Researcher: The target is a Cupin 2 conserved barrel domain-containing protein from Anaerolineales: MTQTTLYPAWQEVIQYSDAGPNPQKIIETDNFRAVIVGLNAGQKIPSHPAPASTYHFFAGTGSIIVNGERFAVQAGTTVVVPDGATRSIEAETKLAFLGAQAAQINQ

The starting nanobody, numbered sequentially along its chain, is: EVQLVESGGGLVQTGDSLRLSCAASGSIYNIVYMAWFRQAPGKQRELVARVTNDGTTEYADFAKVRFTISRDTAKQTVYLQMSSLRPEDTAVYYCAVIGDLWKYWGQGTQVTVSS

Predicted starting complex, target first:
Amino acid sequence: MTQTTLYPAWQEVIQYSDAGPNPQKIIETDNFRAVIVGLNAGQKIPSHPAPASTYHFFAGTGSIIVNGERFAVQAGTTVVVPDGATRSIEAETKLAFLGAQAAQINQ
Amino acid sequence: EVQLVESGGGLVQTGDSLRLSCAASGSIYNIVYMAWFRQAPGKQRELVARVTNDGTTEYADFAKVRFTISRDTAKQTVYLQMSSLRPEDTAVYYCAVIGDLWKYWGQGTQVTVSS
Repeated sequence: MTQTTLYPAWQEVIQYSDAGPNPQKIIETDNFRAVIVGLNAGQKIPSHPAPASTYHFFAGTGSIIVNGERFAVQAGTTVVVPDGATRSIEAETKLAFLGAQAAQINQ
Repeated sequence: EVQLVESGGGLVQTGDSLRLSCAASGSIYNIVYMAWFRQAPGKQRELVARVTNDGTTEYADFAKVRFTISRDTAKQTVYLQMSSLRPEDTAVYYCAVIGDLWKYWGQGTQVTVSS
């Protein structure tokens, strides 16, 4: 168990990359993962299955597509995606969000 | 923990070819893209090439004729074939693998091209 860590502002954590979506780790344990992710306009996270996840959007506009259904996202939007559902994220403008999920540990 | 290990760098002459490799230790899921970046002394790290999970590639202008990115999904390995190397290609080359809610960087491999 790591110490309590304070991130006072998401803006201090987020990074963007011309190469594609750019996740920044907040925490990763055996059971839990959370990251802050920056996407430049037009970038996307392609459709994939994953454990149940929560996405909270800080800034920008775009879409999340869950099991083929499109939902608009903007600052303040929270989306809860069920375990096993496919999801993809598309940035319309520069997009910033926190994603949190049960750990899918790369080994 | 997943680790990325680059290899294939070294000292070569102008006009030579090199193939860089980057292998992941451990299993990786939900890759969005794999990429090679480079950083010359005193310069910012710059994209060389990327390949998305669907196989689509993109190259920086300086690379699109002379370099080829490819991957071996079974071996969890990404390659950069560099041809017609020039002194301005001298840099530390880094691989990166980016997923939905994670990223990993390699430690870098030096490429030095002498005239």

Modeller: All structures and binding outcomes here are computed predictions, not measurements.

Researcher: What does D100I in CDR3 do?

Modeller: Predicted affinity is far lower than for the starting design, our reference. D100 lies against the target's H48 and hydrogen-bonds to it. Isoleucine cannot make that bond, which may be why no reliable pose emerges.

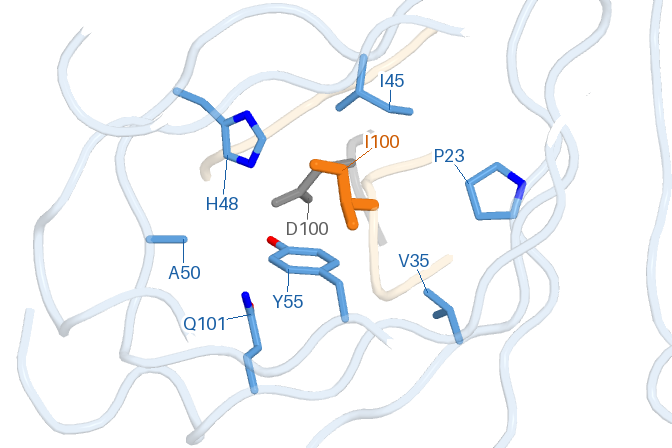
D100I near the target's I45 and H48, with the old side chain gray, the new one orange and target residues blue. The close-ups each come from a single predicted structure, whose polar contacts are dashed; the text goes by what most predictions agree on, which may be fewer bonds.

Researcher: What about G26R, Y29F, V32P and Y33W together in CDR1?

Modeller: The set is predicted to be neutral, so the reference stays. F29 loses the tyrosine's hydrogen bond to the target's N106 backbone, and R26 finds no lasting partner. P32 moves from the target's P21 and P46 to H48, while W33 leaves its A19–P21 loop for P46. Gains and losses may cancel.

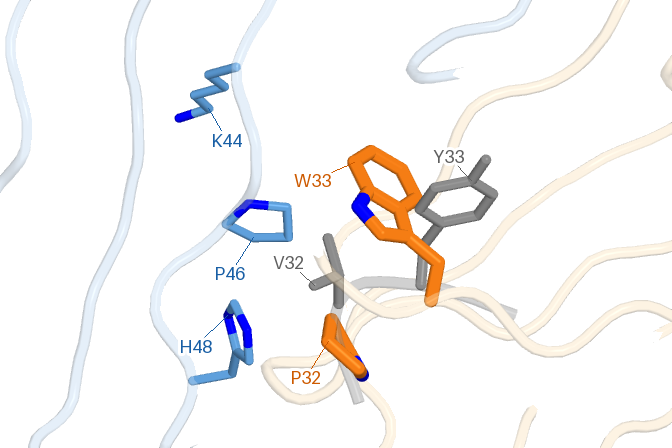
Y33W and V32P with the target's K44, P46 and H48, the old binder overlaid on the new pose.

Researcher: And I98N in CDR3?

Modeller: It ranks far lower, with no dependable pose. I98 rests on the target's P23, and a polar amide is probably a poor partner for that nonpolar ring.

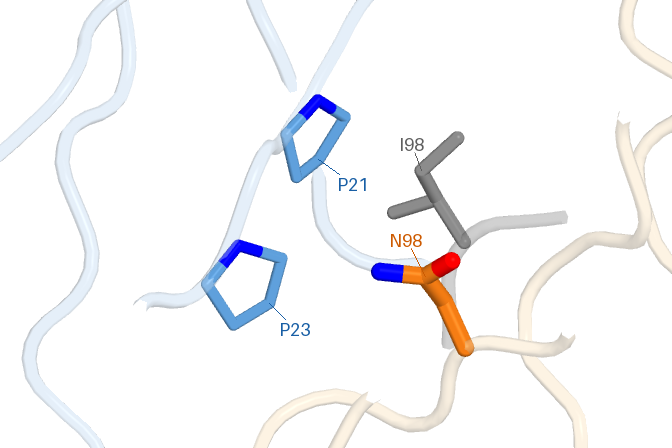
I98N beside the target's P21 and P23.

Researcher: How does D100G fare?

Modeller: It is predicted to be strongly deleterious, and its placement is uncertain. Like isoleucine, glycine gives up the hydrogen bond to the target's H48, and it may also loosen CDR3.

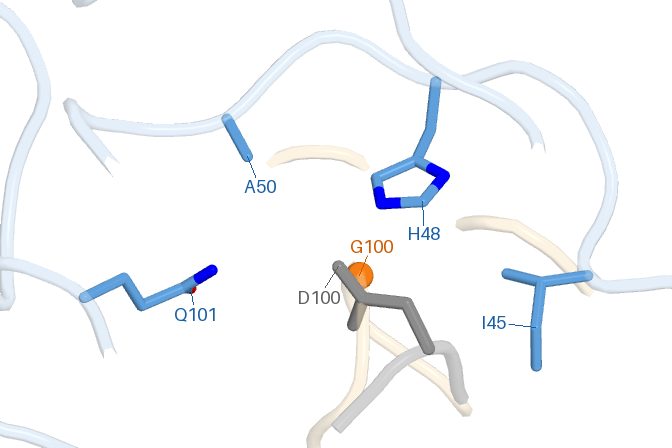
D100G with the target's I45, H48, A50 and Q101.

Researcher: What happens with Y33R in CDR1?

Modeller: Predicted affinity drops sharply. Y33 covers the target's A19, G20 and P21 and hydrogen-bonds to the P21 backbone. A flexible, charged arginine plausibly suits that uncharged patch less well, though there is no trustworthy pose to inspect.

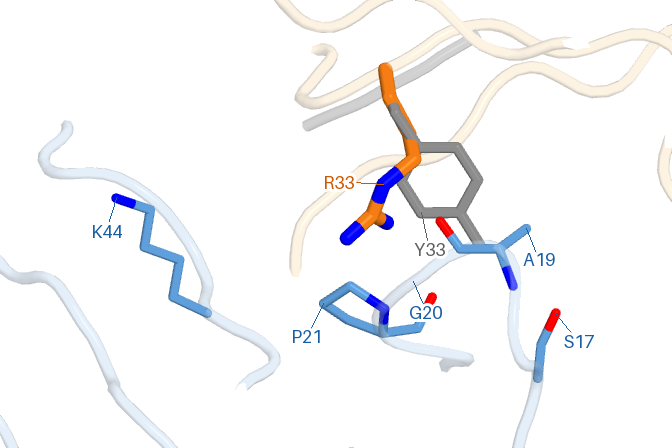
Y33R near the target's A19, G20 and P21, overlaid on the reference pose.

Researcher: And W102I in CDR3?

Modeller: That variant ranks much lower and has no settled pose. W102 lies against the target's R33. An indole offers arginine a broad aromatic face, which isoleucine lacks, so that pairing may matter.

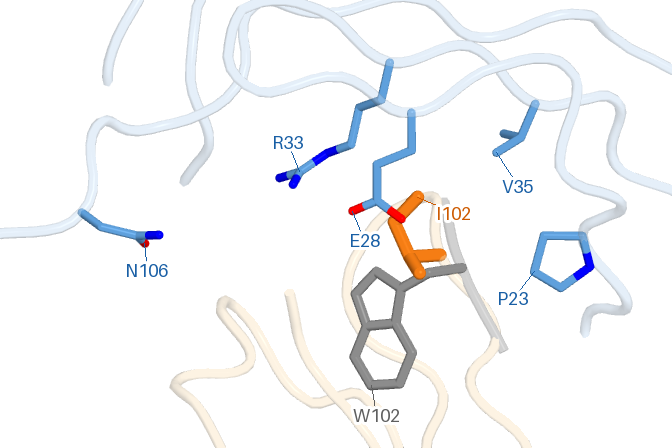
W102I with the target's E28, R33 and V35.

Researcher: What does S27P in CDR1 do?

Modeller: It is predicted to be deleterious. S27 makes a backbone-to-backbone hydrogen bond with the target's Q107, whereas P27 keeps no stable contact. Proline lacks an amide hydrogen and restricts the backbone, and either could explain the loss.

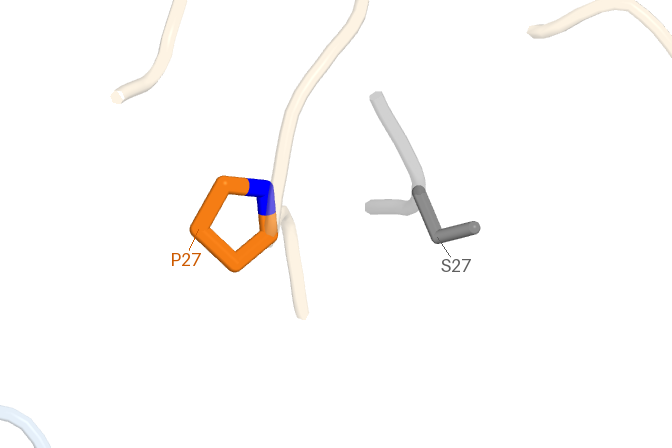
S27P, the old binder overlaid on the new pose, with no target residue close enough to draw.

Researcher: How about Y33N?

Modeller: It ranks far lower, without a credible pose. Asparagine can hydrogen-bond, but is probably too short to replace a ring spanning the target's A19–P21 loop.

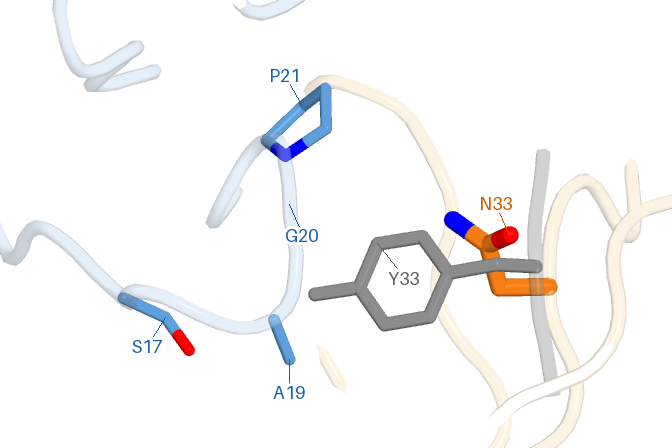
Y33N near the target's S17, A19, G20 and P21, overlaid on the reference pose.

Researcher: Suppose V32Y, R50T, L101F and W102I come together, across all three CDRs?

Modeller: Predicted affinity is lower. The pose shifts, and Y32 adds the target's P23 and I45 to its contacts. F101 keeps the target's V35 but trades G99 and Q101 for K25, E28, R33 and A34. However, T50 loses arginine's hydrogen bond to the target's A19 backbone, I102 has no consistent partner, and D100 leaves the target's H48. The extra packing apparently fails to compensate.

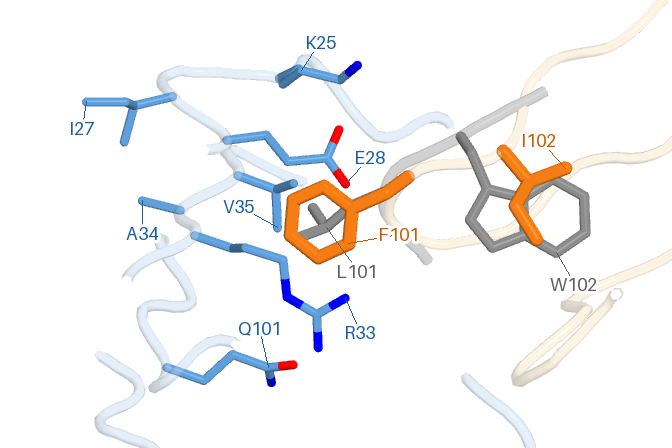
L101F and W102I with the target's K25, E28, R33 and V35, the old binder overlaid on the new pose.

Researcher: And I98M, L101Y, K103F and Y104E in CDR3?

Modeller: Together they are predicted to be highly deleterious, leaving the pose unresolved. Phenylalanine cannot reproduce K103's hydrogen bonds to the target's N22 and Q24. The residues resting on its P23, V35 and N106 change too, so no single mutation can be blamed.

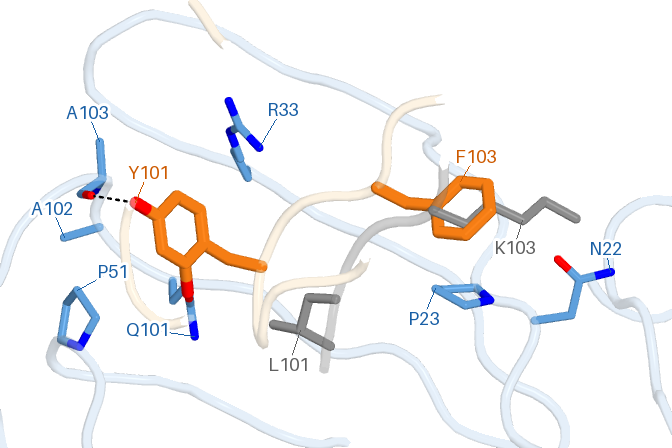
L101Y and K103F with the target's N22, P23, R33 and Q101.

Researcher: What about Y33M?

Modeller: It ranks lower, though less severely than Y33R or Y33N, and the pose is again doubtful. Methionine may preserve some nonpolar cover for the target's P21, but has neither ring nor hydroxyl.

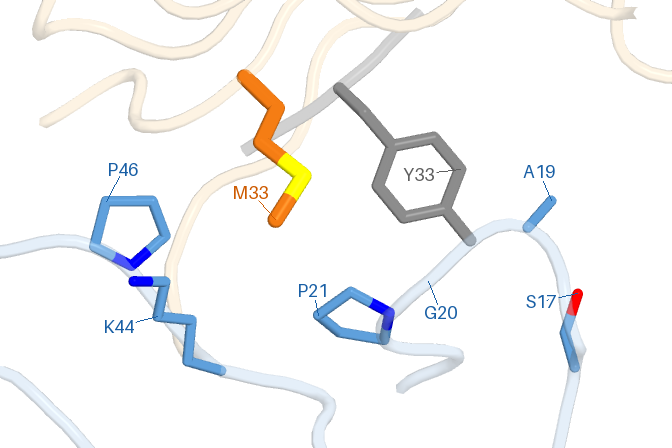
Y33M beside the target's A19, G20 and P21.

Researcher: How does N30G in CDR1 fare?

Modeller: It is predicted to be beneficial and becomes the reference. N30 leaned on the target's H48, while G30 only grazes H48, P49 and A50. Neighbouring Y29 now lies against P49 and A50 and hydrogen-bonds to the A50 backbone, so glycine may let the loop settle differently. That comes despite losing Y33's hydrogen bond to the target's P21 and I98's contact with its P23.

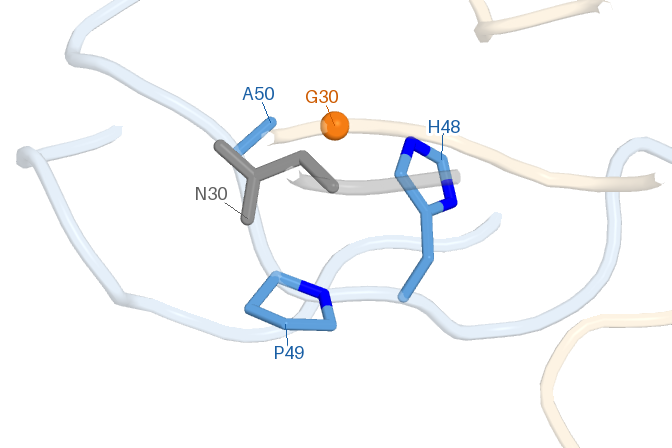
N30G with the target's H48, P49 and A50, the old binder overlaid on the new pose.

Researcher: What does D100A do on that background?

Modeller: Predicted affinity is lower. Here D100 hydrogen-bonds to the target's H48 and Y55, and alanine keeps only the packing against I45. The binder's Y29 also loses its hold on the target's P49, A50 and D83. In this setting, the aspartate seems to support both loops.

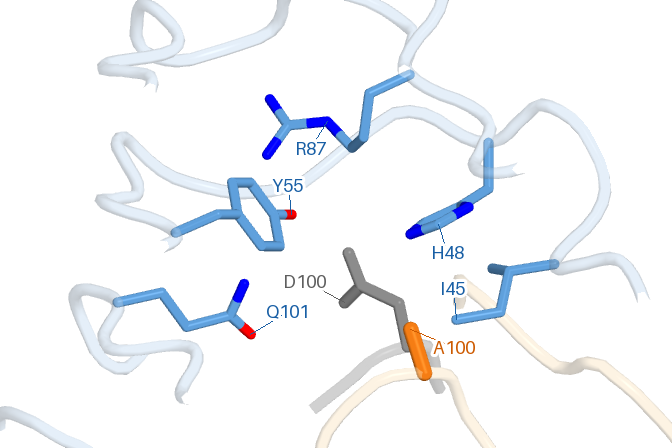
D100A with the target's I45, H48 and Y55.

Researcher: And G30H, I31N, V32W and Y33L in CDR1?

Modeller: The variant ranks far lower and cannot be placed reliably. Tryptophan may crowd the spot where V32 meets the target's I45, P46 and H48, but glycine 30 and the ring at 33 also disappear, so the cause is unclear.

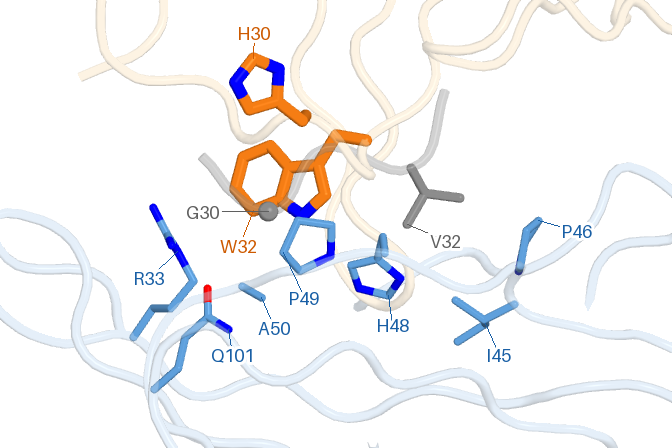
V32W and G30H near the target's I45, P46, H48 and P49, overlaid on the reference pose.

Researcher: What about I28L, also in CDR1?

Modeller: Predicted affinity is higher, and this is now the reference, carrying N30G as well. Neither side chain touches the target consistently, so the contacts do not explain the gain.

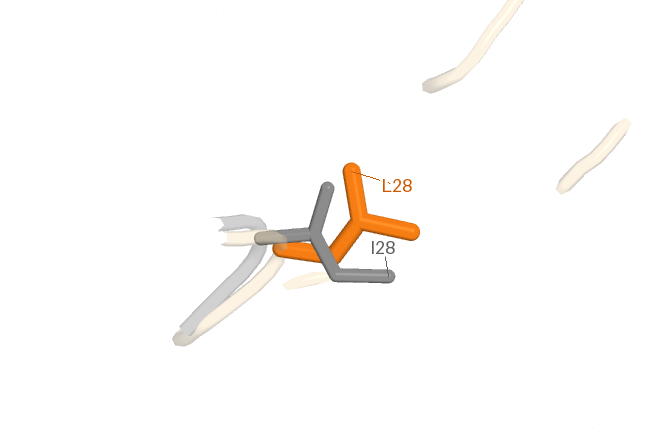
I28L, with no target residue close enough to draw.

Researcher: How do G30S, I31V and Y33F fare with T52D in CDR2?

Modeller: They are predicted to be strongly deleterious. S30 gains a hydrogen bond to the target's P49 backbone, D52 meets its P46, and V31 still just brushes its H48. But F33 keeps only P21, losing P46, and Y29 loses hydrogen bonds to the target's D83 and G84. Those losses, or a charge against proline, could be responsible.

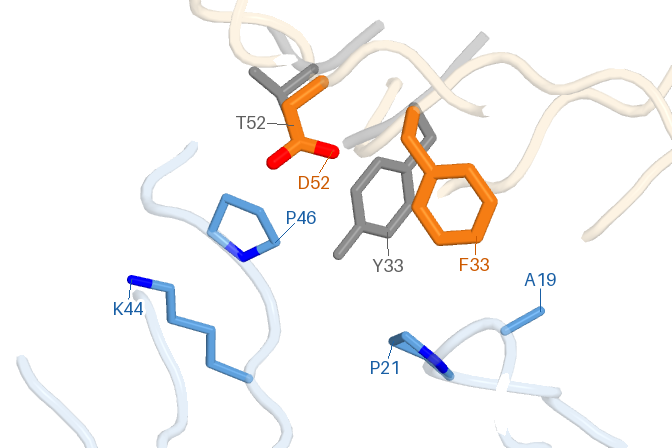
Y33F and T52D with the target's A19, P21, K44 and P46.

Researcher: And Y29V, T56S, E58K and D100A together?

Modeller: This variant ranks higher and replaces the reference. In CDR2, K58 touches the target's D18 and hydrogen-bonds to its backbone, where glutamate had no steady contact. A positive charge plausibly suits that acidic neighbourhood. S56, like the threonine, stays off the interface. The pose shifts, bringing Y33 onto the target's A19 and G20. V29 keeps only the target's P49 and A100 only its I45, both shedding hydrogen bonds. D100A alone ranked lower, so its effect may depend on context, and no single mutation earns the credit.

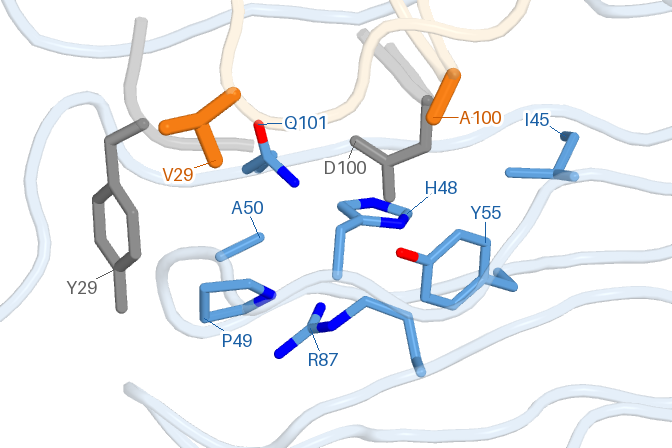
D100A and Y29V with the target's I45, H48, P49 and Y55.

Researcher: Which design is best overall?

Modeller: That one, carrying I28L, Y29V, N30G, T56S, E58K and D100A. It ranks far above the start, with a confidently modelled interface: EVQLVESGGGLVQTGDSLRLSCAASGSLVGIVYMAWFRQAPGKQRELVARVTNDGSTKYADFAKVRFTISRDTAKQTVYLQMSSLRPEDTAVYYCAVIGALWKYWGQGTQVTVSS

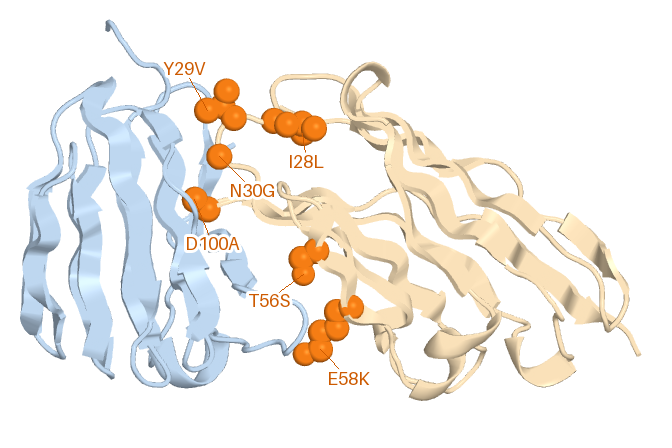
The final complex, target pale blue and binder pale orange, with side chains that differ from the start as orange spheres.

Researcher: So what does this target want from a binder?

Modeller: The predictions favor covering its D18–P21 loop, with tyrosine at binder position 33, L47 and R50 against A19, and lysine at 58 reaching D18. In CDR3, they favor nonpolar I98 on the target's P23, L101 on its V35, G99 and Q101, aromatic W102 against its R33, and K103 donating hydrogen bonds around N22–Q24. In CDR1, they favor leucine at 28 and glycine at 30, with compact valines at 29 and 32 meeting the target's prolines.

They disfavor non-aromatic residues at binder position 33, asparagine at 98, isoleucine at 102 and proline at 27. Position 100 is conditional: every lone replacement of the aspartate ranks lower, and alanine succeeds only alongside other mutations, in a shifted pose.